Nanobody mutations at the surface of a NUDIX domain

The surface that the nanobody covers on its target, a NUDIX domain-containing protein from Candidatus Jorgensenbacteria, comprises a helix rich in charged residues, parts of several strands and the surrounding loops. All structures and binding effects described here are computed, and none has been measured.

Target: MKQFTAVRSVIFHRDKILIIRESMRYAGGTQKGKYDFPGGKIEPGEQYDDAVKREVFEETGLRVKVGKPFHVGEWRPEINGERIQIIGIFFECSLSGDSEVKLSSAHDAYKWIEPEEYKQHNITEETERAFKAYLLK

Starting nanobody: EVQLVESGGGLVQPGGSLRLSCTASGMISPDYNMGWYRQAPGNQRELAATIINDGSTLYADSVKGRFTISRDKNTVYLQMNSLKPEDTAVYYCHLRDGPSGFLSVMYWGQGTQVTVSS

Structure prediction before any mutation:
Amino acid sequence: MKQFTAVRSVIFHRDKILIIRESMRYAGGTQKGKYDFPGGKIEPGEQYDDAVKREVFEETGLRVKVGKPFHVGEWRPEINGERIQIIGIFFECSLSGDSEVKLSSAHDAYKWIEPEEYKQHNITEETERAFKAYLLK
Amino acid sequence: EVQLVESGGGLVQPGGSLRLSCTASGMISPDYNMGWYRQAPGNQRELAATIINDGSTLYADSVKGRFTISRDKNTVYLQMNSLKPEDTAVYYCHLRDGPSGFLSVMYWGQGTQVTVSS
């Protein structure tokens, strides 16, 4: 079974956290219409904080400072007929620039939400676990 | 399927300038990002600069203000000014094809050597 490490970015701004929604038109999407944190896989040889900054910038246009990791999640999707194991590391992040969100084509909506109200939003199970971990720290 | 060809590397004195270019060919989706990574001997490959579809740019702190990334169609350029010995590395063009996440495909060039020494 192939294994990848992913980074997920919990971006904090004015007491709110950014969540983004996977596009309904995203071919091969496994979480269509659900909100998650910005992020993606770390490339071989890439520093983990570079991966956070790159994925956040590519998906949202935002520039961030990478803070502490606070949660580890696991996900086992089937992609192109092959089951893979993903270990996700969730980082606290803060803006180092403008707060204007510019989504990539993989995502079609975003929200800045109060962390305590996470259950009111259509989020993935792994995103829910990460919110719980964030609030307990 | 996608091929990346870099050029423009070489030997230069500290304080000098170089301009790298990278041309992408092959089947590329409408949504792709291009950029430059670099790897010094014995070190990990690190991000130098990236440019996304709308022309927005991201720079590593170590090169910000000295390097400028730009794109013309399927060619990306890296203008490197005020070069320092610590900029000595192999510079790799990269292209991320497709939407963000695990379905995107990353392509790498062969690398072009930049050497900054007196």
């Amino acid at each position: 079974m192939k294994q990848f490490t992913a980074v997920r970015s919990v971006i904090f701004h004015r007491d709110k956290i950014l969540i983004i929604r996977e596009s309904m038109r995203y071919a091969g999407g496994t979480q269509k219409g659900k909100y998650d944190f910005p992020g993606g896989k770390i490339e071989p040889g890439e520093q983990y904080d570079d991966a956070v900054k790159r994925e956040v910038f590519e998906e949202t246009g935002l520039r961030v400072k990478v803070g502490k990791p606070f949660h580890v999640g696991e996900w086992r999707p089937e992609i192109n007929g092959e089951r893979i194991q993903i270990i996700g590391i969730f980082f606290e992040c803060s803006l180092s620039g403008d707060s204007e969100v510019k989504l990539s084509s993989a995502h079609d909506a975003y929200k800045w939400i109060e962390p305590e109200e996470y259950k009111q939003h259509n989020i993935t199970e792994e995103t829910e676990r990460a919110f719980k971990a964030y609030l307990l720290k | 399927e996608v091929q990346l060809v870099e050029s423009g590397g070489g030997l230069v004195q500290p304080g000098g300038s170089l301009r790298l270019s990278c041309t992408a060919s092959g089947m590329i989706s409408p949504d792709y990002n291009m950029g430059w990574y670099r790897q010094a001997p014995g070190n990990q490959r690190e991000l130098a600069a990236t440019i996304i579809n709308d022309g927005s740019t991201l720079y590593a702190d170590s090169v910000k203000g000295r390097f400028t990334i730009s794109r013309d169609k399927n060619t990306v350029y890296l203008q490197m000014n005020s070069l320092k010995p610590e900029d000595t590395a192999v510079y790799y063009c990269h292209l991320r094809d497709g939407p963000s996440g695990f379905l995107s495909v990353m392509y790498w060039g062969q690398g072009t050597q930049v050497t900054v020494s007196s």

Residues are numbered sequentially along each chain, without an antibody numbering scheme. Every mutation is in the binder, and each design is made from and compared with the current lead, initially the starting nanobody.

The first design carries I52Y in CDR2, where the isoleucine lies against Phe57 and Glu58 of the target helix. Predicted affinity is much lower. No reliable binding pose emerges, so new contacts cannot be assigned, but the tyrosine ring may be too large for this site.

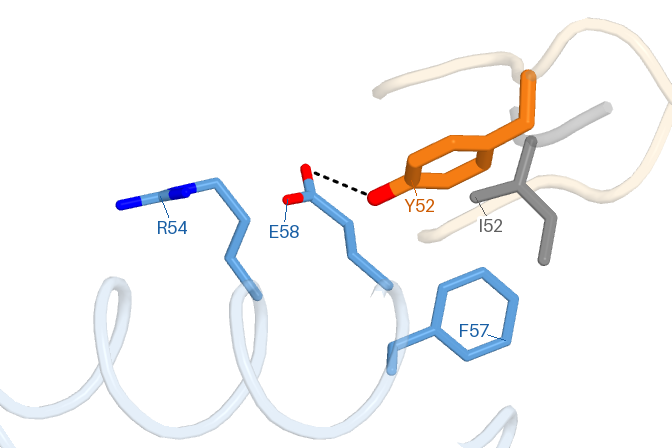
I52Y beside target Arg54, Phe57 and Glu58, with the old side chain in gray, the new one in orange and target residues in blue. Only one of the repeated predictions is pictured each time, with dashes for its possible hydrogen bonds; the discussion ignores those that don't recur across predictions.

L103I alters a CDR3 leucine that touches the target's Gly28 and Ile79. Predicted affinity is essentially unchanged, and the mutation is not kept. Isoleucine retains these contacts and also reaches target Tyr26, suggesting that the two similar side chains serve equally well.

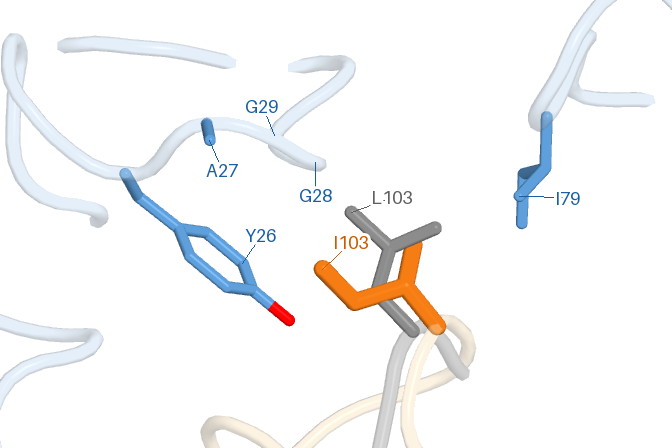
L103I with target Tyr26, Gly28 and Ile79.

F102P replaces a CDR3 ring that rests against Phe4, Ala6, Lys41 and Ile86 of the target. The change has little effect on predicted binding, and the starting nanobody remains the lead. Proline touches only target Phe4 and Ile79, so the aromatic ring apparently offers little net advantage.

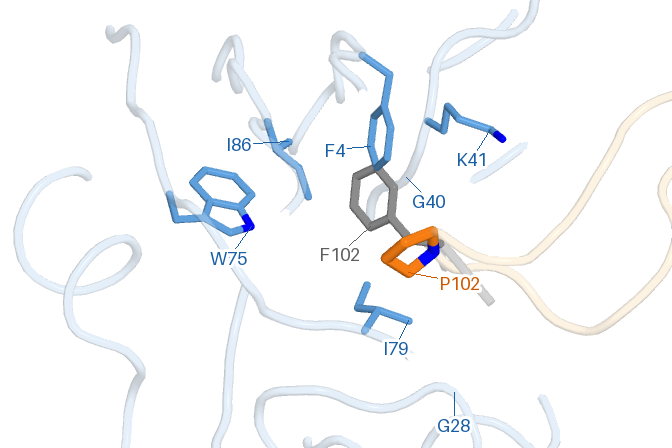
F102P with target Phe4, Lys41, Ile79 and Ile86.

M106G removes a CDR3 side chain that lies against the target's Glu43. It is predicted to strengthen binding greatly, and this design becomes the current lead. Glycine scarcely reaches Glu43, which now meets the binder's His94. Removing the methionine may let the surfaces settle closer or free the loop to adopt a better shape.

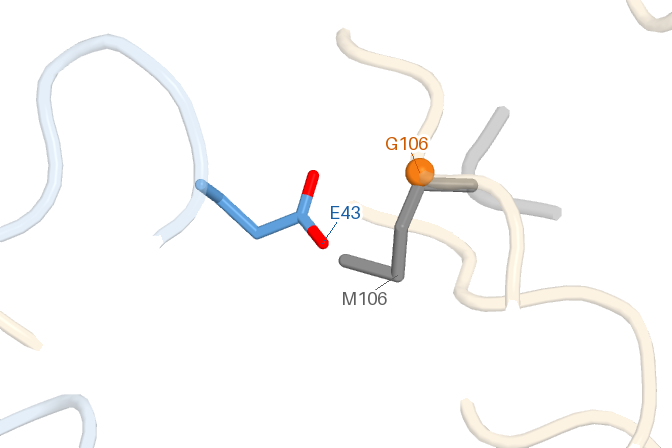
M106G with target Glu43.

In L103N, the leucine being replaced touches only the target's Gly28 in the current lead. Predicted affinity is higher, and the mutation is carried forward. Asparagine hydrogen-bonds to the Gly28 backbone, which neither leucine nor isoleucine can do with its side chain. Nearby, the binder's Gly101 gains a backbone hydrogen bond with target Lys41 while its Ser104 loses one, so a loop adjustment may also contribute.

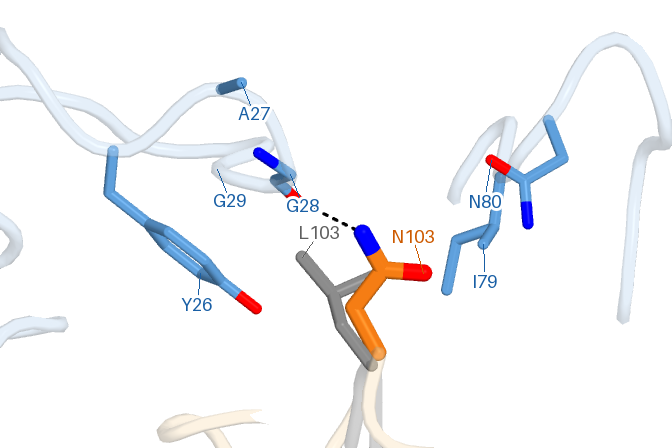
L103N with target Tyr26, Gly28 and Ile79.

The next design combines T57S/S100K/F102D. In CDR2, Thr57 bonds through its backbone to target Arg63. In CDR3, Ser100 touches target Tyr26, and Phe102 now lies among the target's Ala6, Arg8, Gly39, Gly40, Trp75 and Ile86, with a backbone bond to Lys41. The combination is predicted to strengthen binding and becomes the current lead.

Ser57 keeps the backbone bond. Lys100 forms a salt bridge with target Glu22 and lies along Tyr26, Ala106 and His107. Asp102 forms a salt bridge with target Arg8 and a hydrogen bond to Trp75, while retaining the Lys41 bond. Charge pairing is a likely explanation, although no single mutation can be credited.

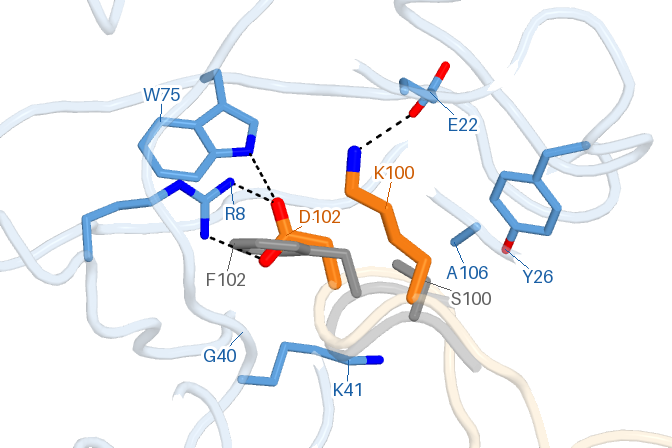
F102D and S100K with target Arg8, Glu22, Tyr26 and Trp75.

S56G/R96K/D102I changes a CDR2 serine that grazes target Phe57 and Lys102, a CDR3 arginine paired with target Glu58, and the aspartate bonded to target Arg8 and Trp75. Predicted affinity falls sharply, and the lead is unchanged. Lys96 pairs with target Glu55 and Glu58, but Ile102 exchanges its polar side-chain bonds for nonpolar contact with target Phe4, Ile79 and Ile86. The binder's Lys100 also loses its salt bridge. The missing charge pairs may account for the decline, though the mutations are not separated.

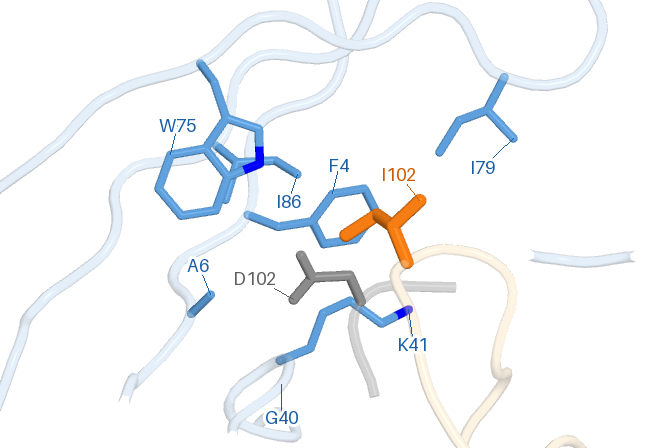
D102I with target Phe4, Trp75, Ile79 and Ile86.

G101L adds a side chain to a CDR3 glycine whose backbone bonds to the target's Lys41 and Glu59. This is predicted to weaken binding severely and is discarded. Leucine touches target Gly39 and His107, but the backbone bonds disappear, as does the salt bridge from binder Lys100 to target Glu22. The loop probably sits too close to the target to accommodate the added bulk.

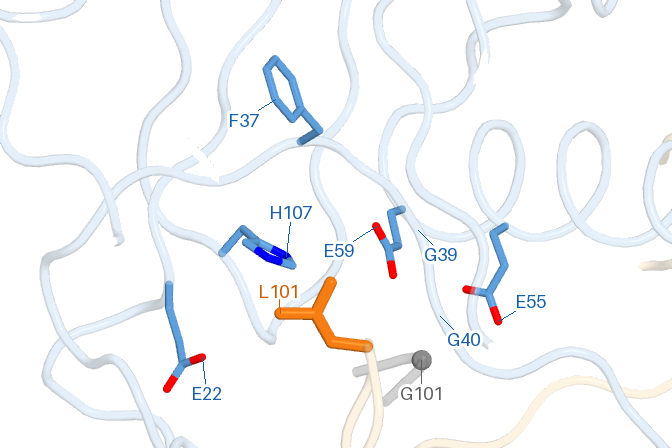
G101L with target Glu22, Gly39, Glu59 and His107.

S57T/K100S/G106M restores starting residues in place of the serine bonded to target Arg63, the lysine paired with target Glu22 and the glycine near target Glu43. Predicted affinity is far below that of the lead, which stays. Thr57 keeps the backbone bond, while Ser100 hydrogen-bonds to target Glu59 in place of the Glu22 salt bridge. Met106 again covers Glu43, and the binder's His94 loses that contact. The result fits the earlier preference for Gly106, although the lost lysine may matter too.

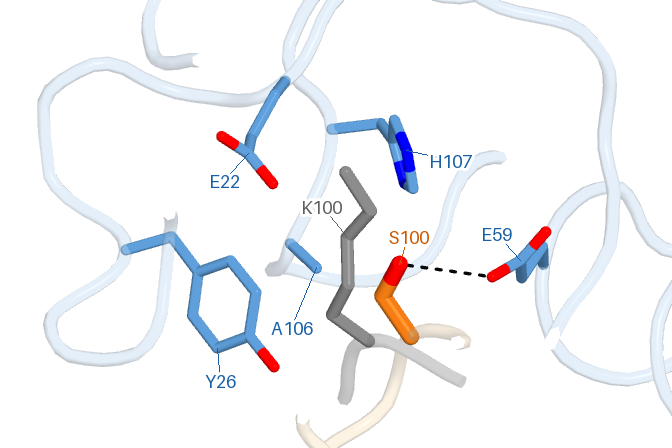
K100S with target Glu22, Tyr26, Glu59 and His107.

In T50S/S56G/N103R, the original CDR2 threonine rests on target Phe57, the serine lightly touches it, and the asparagine hydrogen-bonds to target Tyr26 and the Gly28 backbone. Together the mutations are predicted to weaken binding greatly, and they are dropped. Ser50 no longer reaches Phe57. Arg103 keeps the Gly28 bond but loses the one to Tyr26, and it pairs with target Glu22 as the binder's Lys100 lets go. The new salt bridge therefore seems only to replace an existing one.

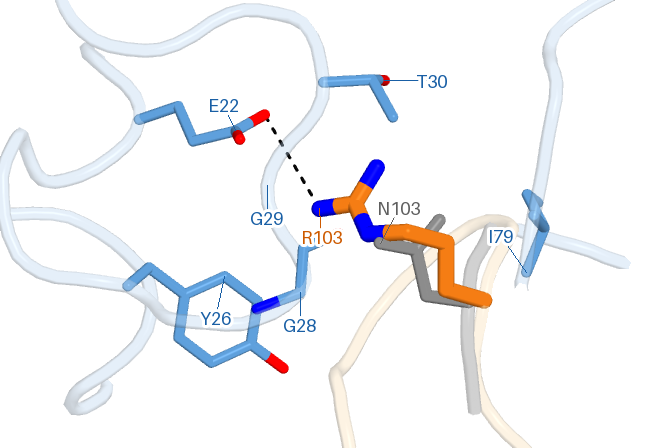
N103R with target Glu22, Tyr26, Gly28 and Ile79.

P99Y replaces a CDR3 proline seated against the target's Tyr26 and Ala106. Predicted affinity is lower, so proline stays. Tyrosine touches only Tyr26, while the binder's Lys100 loses contact with Ala106 and its Asn103 loses the bond to Tyr26. The rigid proline may help position these neighbors.

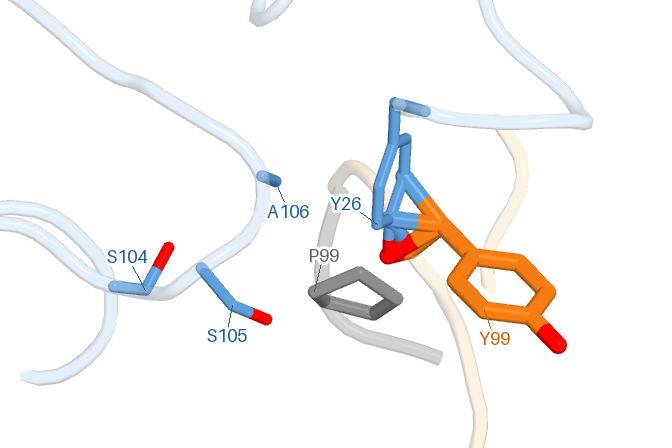
P99Y with target Tyr26, Ser105 and Ala106.

L58T/R96L/G101Y alters a CDR2 leucine lying against target Lys53, Phe57 and Arg63, the arginine paired with target Glu58, and the glycine bonded to target Lys41 and Glu59. A large loss of affinity is predicted, and the design is set aside. Its pose is too uncertain for contacts to be read. Crowding at binder position 101 would agree with G101L, but the other mutations may contribute.

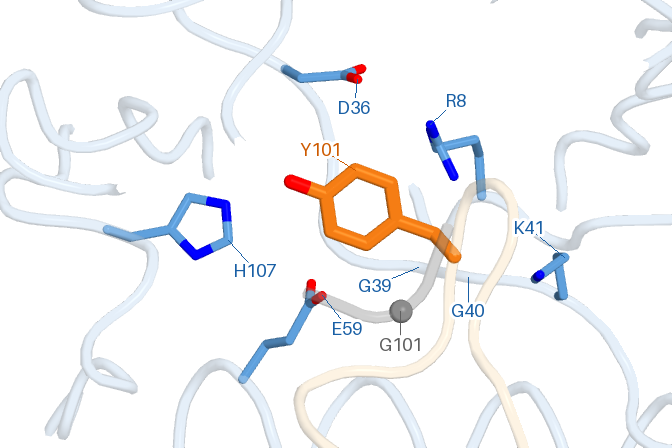
G101Y laid onto the earlier design's pose, with target Arg8, Gly39, Lys41 and Glu59.

N33Y/R96K/P99R involves a CDR1 asparagine that touches target Glu58, the arginine that pairs with it while lying against target Glu43 and Arg54, and the proline beside target Tyr26 and Ala106. Predicted binding is much weaker, and the lead holds. Tyr33 still touches Glu58, and Lys96 pairs with target Glu55 and Glu58 but leaves Glu43. Arg99 touches only Tyr26, and the binder's Lys100 slips off target Ala106 and His107. As with P99Y, losing proline may unsettle the loop, although its share is unknown.

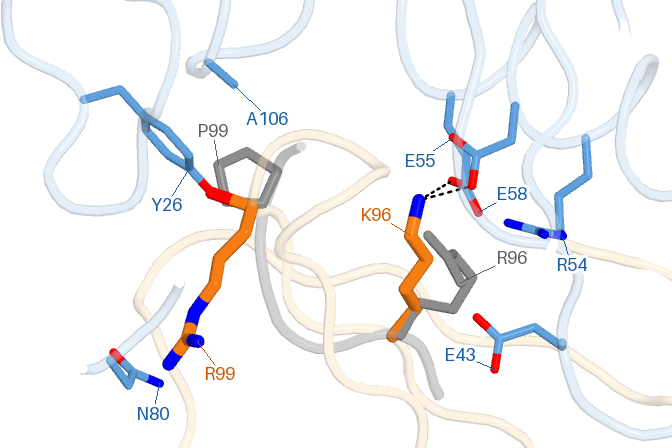
R96K and P99R with target Tyr26, Glu55, Glu58 and Ala106.

Y32N/R96K/G106M changes a CDR1 tyrosine with no consistent target contact, the arginine paired with target Glu58, and the glycine near target Glu43. Predicted affinity is again much lower, and none of the mutations is kept. Asn32 makes no persistent contact, Lys96 pairs with target Glu55 and Glu58, and Met106 returns to Glu43. The binder's framework Trp108 loses its hydrogen bond to the backbone of target Pro44. Methionine is a plausible cause, given the effect of its earlier removal, but it is not isolated here.

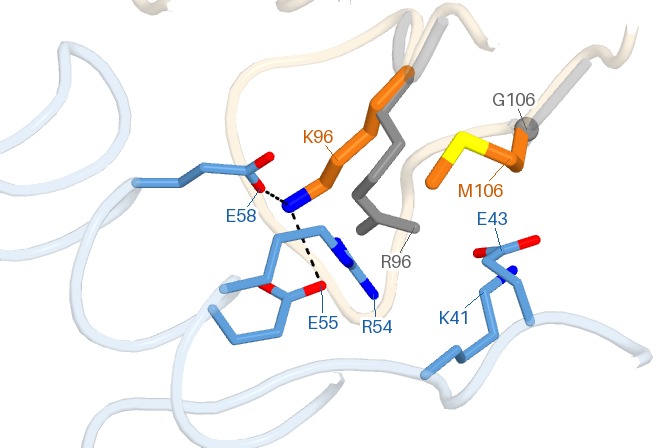
R96K and G106M with target Glu43, Arg54, Glu55 and Glu58.

D102V changes only the aspartate that bonds to the target's Arg8, Trp75 and Lys41. The mutation is predicted to weaken binding substantially and is not adopted. Valine touches target Lys41 and Ile86 but makes none of those bonds. Because the two side chains are similar in size, the result suggests that the carboxylate matters in this lead, even though the starting nanobody tolerates either phenylalanine or proline here.

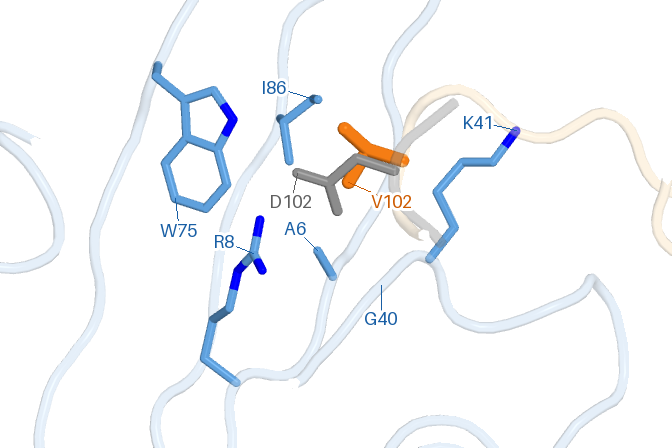
D102V with target Arg8, Lys41, Trp75 and Ile86.

S104D replaces a CDR3 serine that, in the current lead, bonds through its backbone to target Lys41. Predicted affinity drops steeply, and serine is retained. The backbone bond survives, but the new negative charge lies near target Glu43 and Glu55, and the binder's Lys100 loses its salt bridge. Repulsion probably shifts the loop.

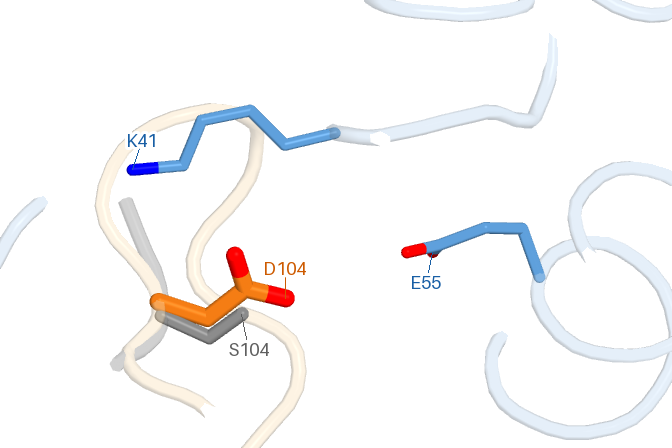
S104D with target Lys41 and Glu55.

R96L changes only the arginine that pairs with target Glu58 and lies against target Glu43 and the like-charged Arg54. It is predicted to weaken binding, and the lead stands. Leucine only brushes these residues, and the binder's Lys100 loses its pairing with target Glu22. The lost salt bridges apparently outweigh any relief from repulsion by Arg54.

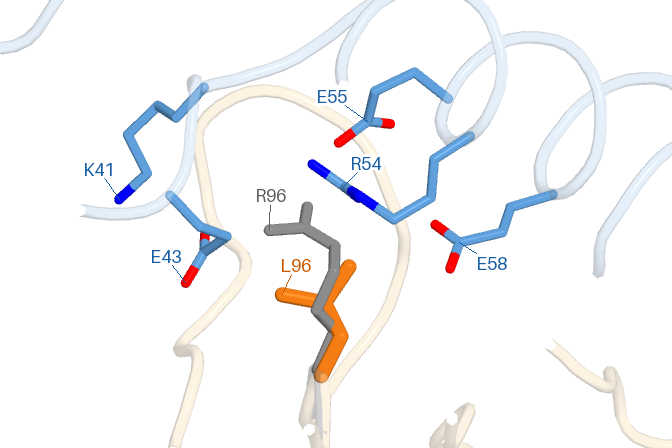
R96L with target Glu43, Arg54, Glu55 and Glu58.

The best design overall carries T57S/S100K/F102D/L103N/M106G. Its predicted affinity is much higher than that of the starting nanobody, and its interface is modelled with confidence.

Final nanobody: EVQLVESGGGLVQPGGSLRLSCTASGMISPDYNMGWYRQAPGNQRELAATIINDGSSLYADSVKGRFTISRDKNTVYLQMNSLKPEDTAVYYCHLRDGPKGDNSVGYWGQGTQVTVSS

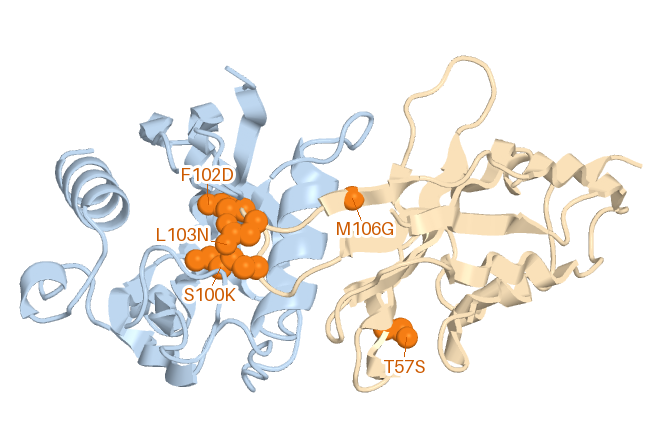
The final complex, with the target in pale blue, the binder in pale orange and side chains that differ from the start as orange spheres.

Against this target, the predictions favor a CDR3 that matches the local charges and offers hydrogen bonds. The binder's Asp102 faces target Arg8 and Trp75, its Arg96 pairs with target Glu58, and its Asn103 bonds to target Tyr26 and Gly28. Binder Lys100 pairs with target Glu22, although it is never changed alone. Glycine is favored at binder position 101 for close backbone contact, glycine at 106 for room beside target Glu43, and proline at 99, probably for loop shape. The binder's Thr50, Ile52 and Leu58 cover target Phe57 with modestly sized side chains, while its framework Tyr37, Arg45 and Leu47 hydrogen-bond to target Glu46, Gln47 and Asp50, contacts that are not tested directly.

The predictions disfavor tyrosine at binder positions 52 and 99, bulk at 101 and 106, a negative charge at 104, and nonpolar replacements for Arg96 or Asp102. They also caution against judging a mutation by its own new contacts, since these often come at the cost of a neighbor's.